# Nanobody mutations at the interface with Q9YBD5

The target was the protein with UniProt accession Q9YBD5.

Target sequence: MEGEGLLVRKIRSGVVIDHIPPGRAFTMLKALGLLPPRGYRWRIAVVINAESSKLGRKDILKIEGYKPRQRDLEVLGIIAPGATFNVIEDYKVVEKVKLKLPEESQGVLRCPNPTCITRKEREKAVSKMVLVSQDPPAYRCVYCGTTVMGDEIHDLISP

Starting nanobody, numbered sequentially along the chain: EVQLVESGGGVVQPGGSLRLSCAASGFTFSEYAMSWVRQAPGKGPEWVSSIYSSGGRTLYADSVKGRFTISRDNSKNTLYLQMNSLRPEDTALYYCAKDFYSWEHFDYSSQGTLVTVSS

Predicted structure:
């Protein structure tokens, strides 16, 4: 249990993401489109390198008033599989989800190969990346076979 | 806000070498992949090379593979392109772009750096 001196105040409503591997909180904000200046309207608390009984160390992200969408869970699962996603209403957890690597990503992970058919405007093919390894995480483009692994996968998240 | 400043271009003979630099500011450089793109007179933009945010992996157009090397220094917010064995067809205005994708909607937010390869 995190100590009171290290916690940001409980939020009335929004999202709390706990058990984030250290160093990934800002990557999550980027992927959600919440970095400044766009994120300026949101009350956001970021705890970096907190103690964790589960991980040794973790990041924590609290976003007051945020209404998550299904694509957000996919995006966050790519960045921090195993993290705990909590939806908060009236200061209570009303939904808890363990984030996981999606088996496939359509439209969220965009193929980095500029010659891929999915990068050509006329072809109308939507990017599809399939999970080919859990540890280390790796995705492969179904159209051109480009494979990306580890933290480099985060570069493929389309804004 | 996003600011990319290219330098290192010049006039060189075929077979020569040049090293381009791109100084970046206004965004978290280490969180983004980066690309080099070039535009020859009278032609549209052509992707040249990209590098992942970590610097660990690189991509090259077939036309430059084996001759050009992309690299980055995240501590200096700087992207590089080492160009060897230059050919007249490499003559172009060279630009850097944020991520793998933004060069597709190139808007000339910078002046680029001119490379001229002439015999």
């Amino acid at each position: 249990m995190e100590g009171e001196g290290l916690l940001v105040r409980k939020i009335r409503s929004g999202v709390v993401i706990d058990h984030i591997p250290p160093g990934r909180a800002f990557t999550m904000l980027k992927a959600l489109g919440l970095l400044p200046p766009r994120g300026y309207r949101w009350r956001i608390a970021v705890v970096i390198n907190a103690e964790s009984s589960k991980l040794g160390r973790k990041d924590i992200l609290k976003i007051e008033g945020y209404k998550p969408r299904q694509r957000d869970l996919e995006v966050l699962g790519i960045i921090a599989p195993g993290a705990t996603f909590n939806v908060i209403e009236d200061y209570k957890v009303v939904e808890k989800v363990k984030l996981k690597l999606p088996e496939e990503s359509q439209g969220v992970l965009r193929c980095p190969n500029p010659t891929c058919i999915t990068r050509k405007e006329r072809e109308k093919a939507v990017s599809k990346m399939v999970l080919v390894s859990q540890d280390p995480p790796a995705y492969r483009c179904v159209y051109c076979g480009t494979t990306v692994m580890g933290d480099e996968i985060h570069d493929l998240i389309s804004p | 806000e996003v600011q990319l400043v290219e330098s290192g271009g010049g006039v060189v003979q075929p077979g020569g070498s040049l090293r381009l630099s791109c100084a970046a500011s206004g965004f978290t450089f280490s969180e983004y992949a980066m690309s080099w793109v070039r535009q020859a007179p009278g032609k549209g933009p052509e992707w040249v090379s990209s590098i992942y945010s970590s610097g660990g992996r690189t991509l090259y157009a077939d036309s430059v593979k084996g001759r050009f090397t992309i690299s980055r220094d995240n501590s200096k917010n700087t992207l590089y392109l080492q160009m060897n064995s230059l050919r007249p067809e490499d003559t172009a205005l060279y630009y850097c772009a944020k991520d793998f994708y933004s060069w597709e909607h190139f808007d000339y937010s910078s002046q680029g750096t001119l490379v001229t390869v002439s015999s």

All structures and binding outcomes here came from a structure prediction model, not from measurement.

## The CDR1 and CDR3 loops

The first mutant combined T28→I, E31→D and H105→K. Binder E31 had hydrogen-bonded to target T27 and made a backbone hydrogen bond with target K30, while T28 and H105 had no steady partners. Predicted binding was far weaker than for the starting design, which remained the current lead. The model could not place the mutant with confidence, so its contacts offered no explanation.

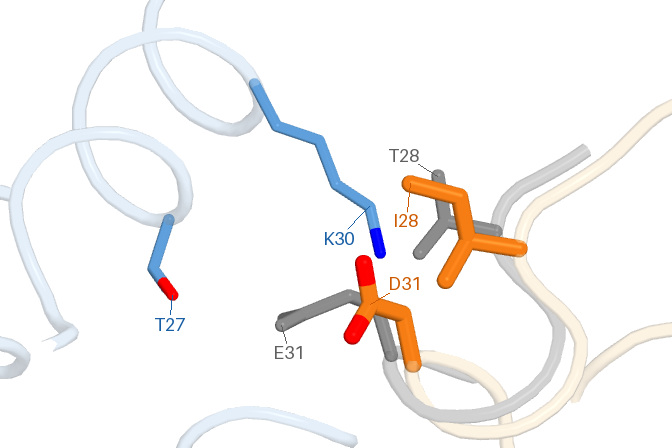
E31→D and T28→I near target T27 and K30, with old side chains in gray, new ones in orange and target residues in blue. These views use one predicted model apiece and draw its polar contacts as dashes; the text follows the consensus of the predictions, so the two can differ.

Next, T28→W was paired with W103→Y. The threonine had no lasting contact, and W103 had only grazed target P114 and R119. This mutant performed about as well as the current lead in silico and was not kept. W28 lay against target F26, L35 and P36, and Y103 hydrogen-bonded to target R119. However, binder Y52 left target V148, and binder R57 lost its bond to the backbone of target T147, so gains and losses may have cancelled.

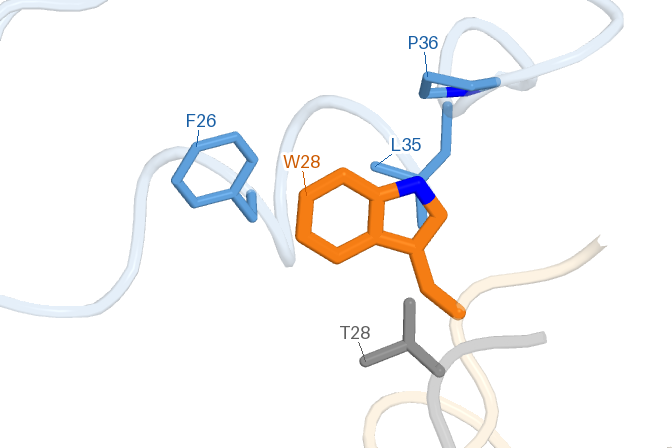
T28→W beside target F26, L35 and P36.

H105→K was then tried alone, replacing a histidine with no regular target partner. The mutation was predicted to destabilize the complex and was set aside. The lysine found no steady partner either, leaving the decline unexplained.

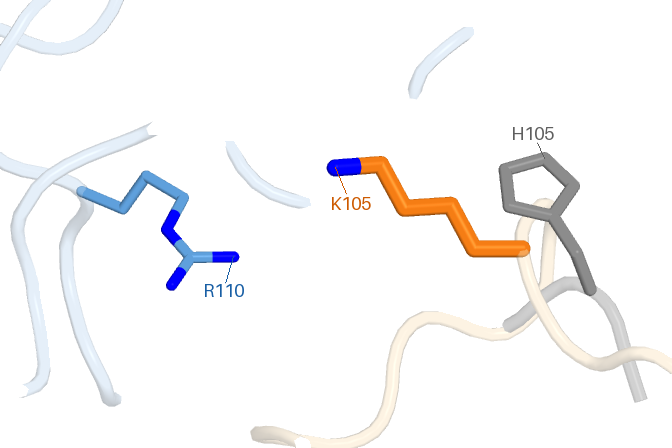
H105→K with target R110.

K98→R and Y108→K changed the two ends of CDR3, where neither old residue had engaged the target. By the model, this mutant was far less likely to bind, and it was dropped. No reliable binding arrangement emerged. These positions may help support the loop, but their effects could not be separated.

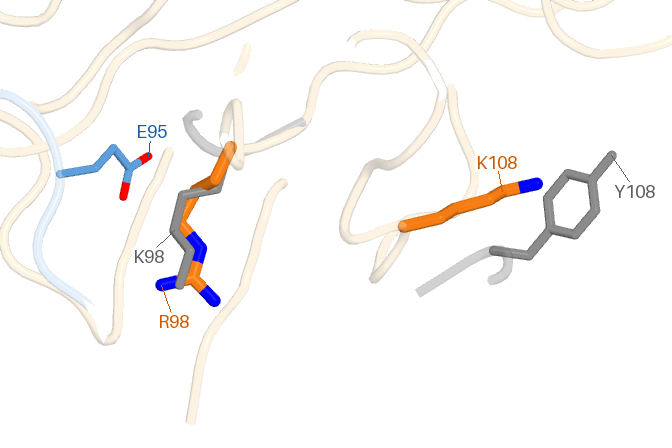
K98→R and Y108→K with target E95, the old binder laid onto the new pose.

Another mutant joined T28→W with H105→K, at two positions still lacking steady contacts. It outperformed the starting design in silico and became the current lead. W28 rested against target F26 and L35, and K105 brushed target E121, although binder R57 lost its bond to the backbone of target T147. Since H105→K alone had been unfavorable, the comparison pointed to the tryptophan, whose broad ring probably covered this hydrophobic patch as threonine could not. The benefit depended on context, as no net gain had appeared alongside W103→Y.

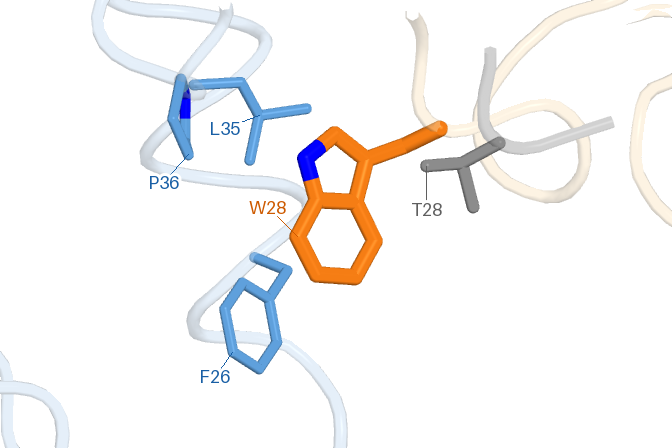
T28→W with target F26, L35 and P36.

From this design, W28→I replaced the ring touching target F26 and L35, while S102→V changed a serine with no steady contact. The result was inferior by the score and was not retained. I28 reached only target L35, and V102 grazed target R119. Binder Y101 gained a backbone hydrogen bond with target R119, and binder E104 traded its salt bridge with target R110 for a bond to the backbone of target E121. Either the smaller hydrophobic cover or the rearranged CDR3 could have been responsible.

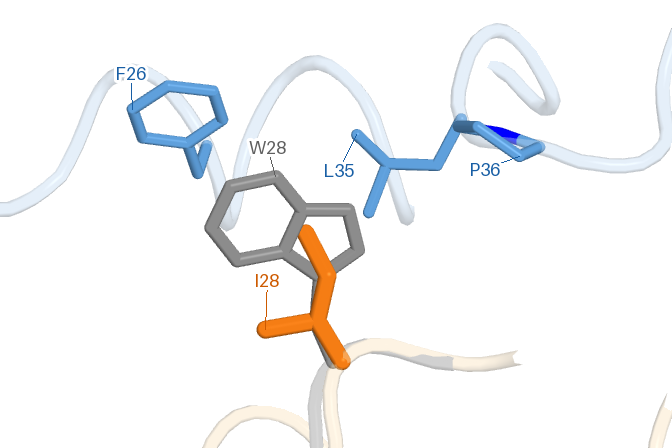
W28→I beside target F26, L35 and P36.

W103→H, D107→S and Y108→R came together. Of the old residues, only W103 had touched the target, lightly, at P114 and R119. Predicted binding was essentially unchanged, and the current lead stayed. None of the new side chains held a contact. Binder E31 gained target F26, binder A33 left target D155, and binder E104 lost its salt bridge to target R110, suggesting that this bridge was dispensable in some settings.

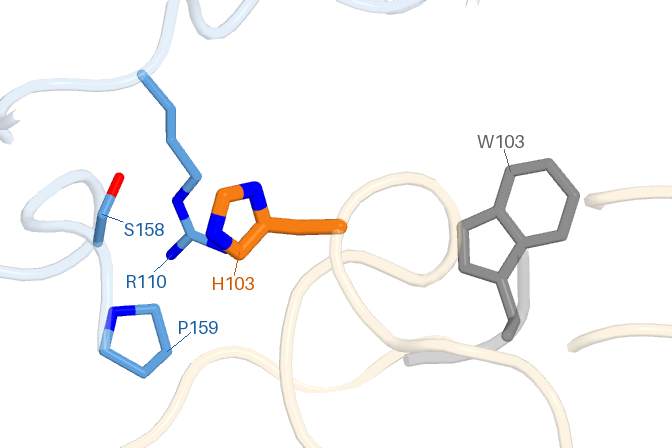
W103→H with target R110, S158 and P159, the old binder laid onto the new pose.

W28→T and E31→D altered the CDR1 residues that met target F26 and L35, and target T27 and K30, respectively. Predicted binding became far weaker, and the mutant was discarded. T28 made no steady contact, and D31 kept only the backbone bond with target K30. New contacts from binder S54, R57 and L59 to target E152, T147 and P112, respectively, did not compensate. Aspartate is one methylene shorter than glutamate and probably could not reach target T27, though that cost could not be separated from losing the tryptophan.

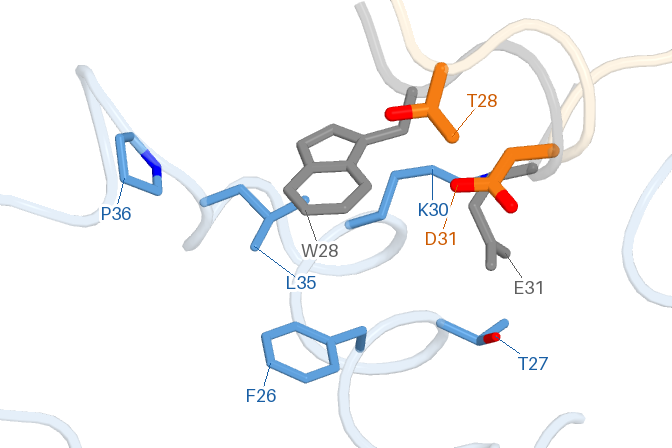
E31→D and W28→T with target F26, T27, K30, L35 and P36.

## CDR3 and its base

F106→L and Y108→R replaced two aromatic residues that had no lasting target contact. The mutant was slightly superior by the score and became the current lead. Neither new side chain engaged the target, so the contacts did not account for this small gain.

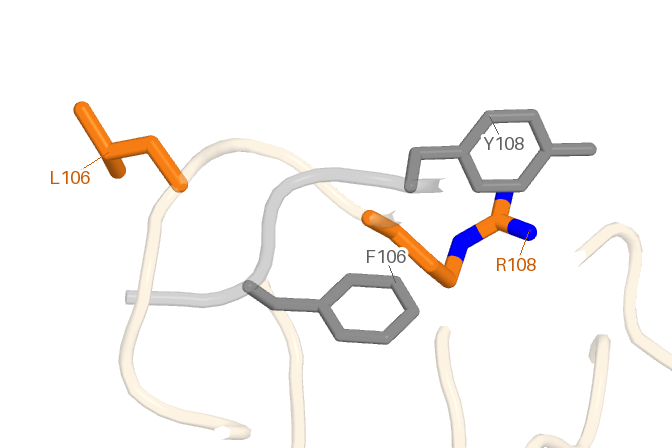
F106→L and Y108→R, with the old binder laid onto the new pose.

L106→H then exchanged that noncontacting leucine for a more polar ring. The model found the mutant about equally likely to bind, and the current lead was retained. Histidine also stayed clear of the target, which may be why the exchange mattered little.

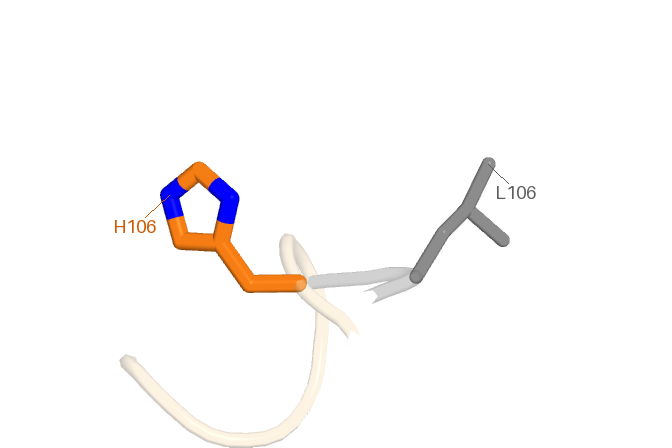
L106→H in the binder.

The same L106→H mutation was next combined with K98→A, again at positions without steady target partners. This pair underperformed the current lead in silico and was not kept. Neither new residue engaged the target, but a salt bridge to target R110 passed from binder E104 to binder D99. Binder E31 also lost its close fit against target T27, as did binder F100 against target D155. Because L106→H alone had been neutral, K98→A was the likely cause, perhaps because the lysine had helped position CDR3.

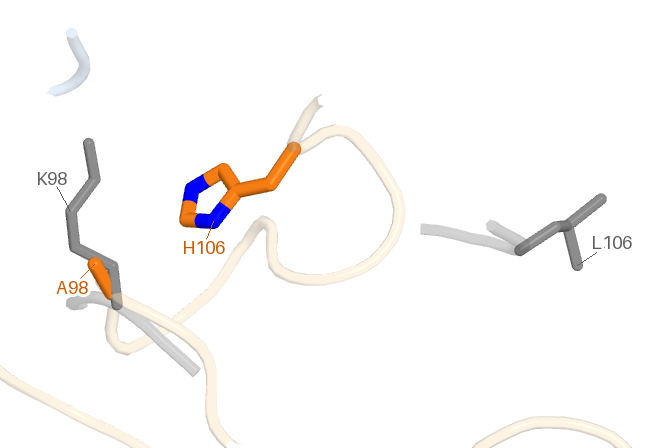
K98→A and L106→H in the binder.

W103→Q, L106→F and D107→S followed. W103 had lightly touched target R119, and the other two had no regular contacts. Together the mutations were predicted to destabilize the complex, so the current lead stood. Q103 grazed target E121, binder E104 settled against that same residue, and binder D99 formed a salt bridge with target R110. Meanwhile, binder F100 lost its backbone bond with target R119, and binder Y101 lost its hydrogen bond and packing with target R110. These losses plausibly outweighed the gains, though no single mutation could be blamed.

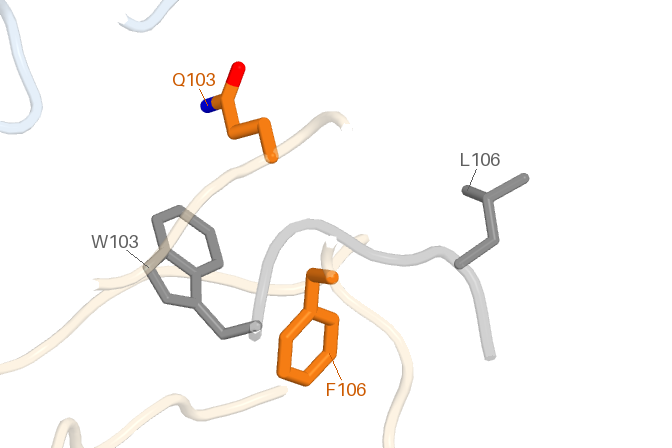
W103→Q and L106→F, with the old binder laid onto the new pose.

## Around CDR2 and CDR1

S54→N and L59→M were introduced with L106→H and R108→W. Among the old residues only L59 had reached the target, just skimming P112. Predicted binding was stronger, and all four mutations passed into the current lead. M59 fitted against target P112, while the other three made no steady contact. The longer, flexible methionine may have suited the nonpolar proline ring better, but no mutant tested it alone.

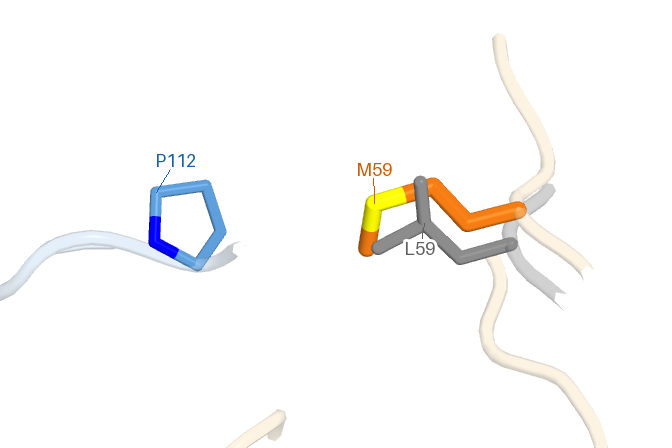
L59→M beside target P112.

In CDR1, W28→A was paired with E31→Y. W28 had covered target F26 and L35, and E31 had bonded with target T27 and K30. The mutant was about level with the current lead by the score and was not adopted. A28 only brushed target L35, but Y31 lay against target F26 and T27 and preserved the backbone bond with target K30. An aromatic ring at position 31 apparently made up for the one removed from position 28.

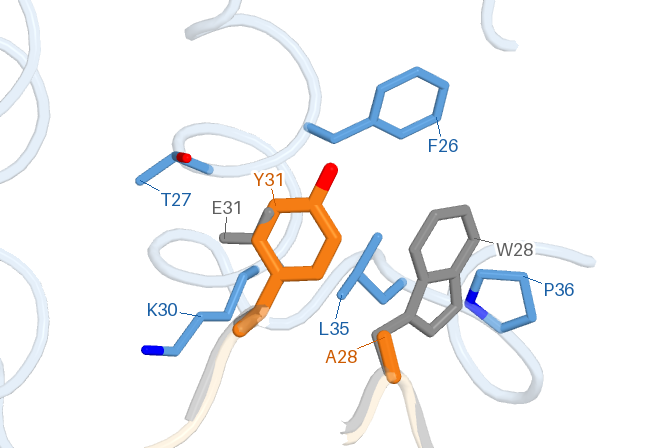
E31→Y and W28→A with target F26, T27, K30, L35 and P36.

G55→S added a side chain to a CDR2 position with no steady target contact. Predicted binding hardly changed, and the glycine was retained. S55 pressed against target E152 and hydrogen-bonded to it, while binder R57 lost its packing there. The serine seemed to replace an existing contact rather than enlarge the interface.

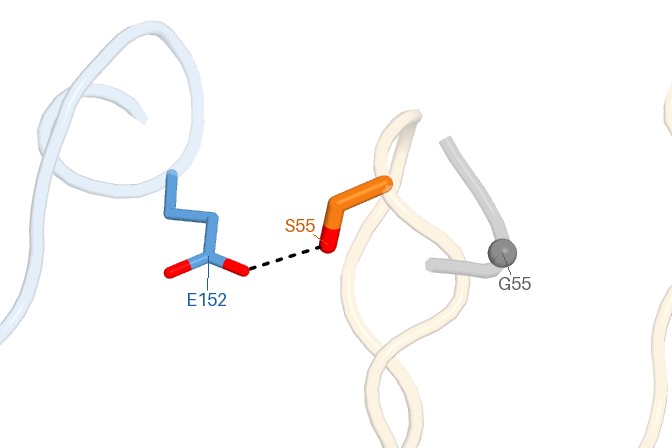
G55→S beside target E152, with the old binder laid onto the new pose.

## The interface as a whole

The best design carried T28→W, S54→N, L59→M, H105→K, F106→H and Y108→W. It far outperformed the starting nanobody in silico, and its interface was predicted with confidence.

Final sequence: EVQLVESGGGVVQPGGSLRLSCAASGFWFSEYAMSWVRQAPGKGPEWVSSIYSNGGRTMYADSVKGRFTISRDNSKNTLYLQMNSLRPEDTALYYCAKDFYSWEKHDWSSQGTLVTVSS

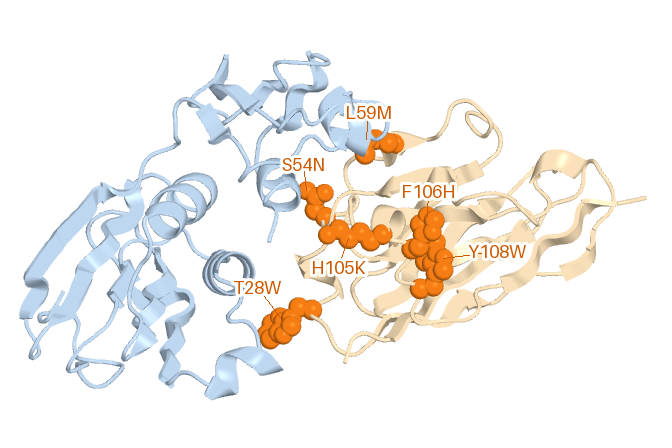
The final complex, with the target in pale blue, the binder in pale orange and side chains that differ from the start as orange spheres.

The predictions favored an aromatic side chain in CDR1 against target F26. This could be W28, which also covered target L35 while E31 bonded to target T27, or about equally Y31 paired with A28. Methionine at binder position 59 appeared to suit target P112, although its own contribution was not isolated.

Much of the modelled interface rested on binder residues that were never mutated, so their roles were inferred from contacts. Aromatic rings supplied broad surfaces: Y32 met target K30, W47 met target P114, Y52 met target V148, E152 and D155, F100 met target P112, D155 and L156, and Y101 met target R110 and R119. Small A33 and the hydrogen-bonding S53 fitted against target D155. Charges were complementary, with binder R57 opposite target E152 and binder E104 bridging target R110 and R119.

The predictions disfavored shrinking binder positions 28 and 31 together, and both mutants that replaced binder K98 fared worse. They also disfavored the CDR3 changes that loosened binder F100 and Y101 from the target, even when new contacts appeared elsewhere.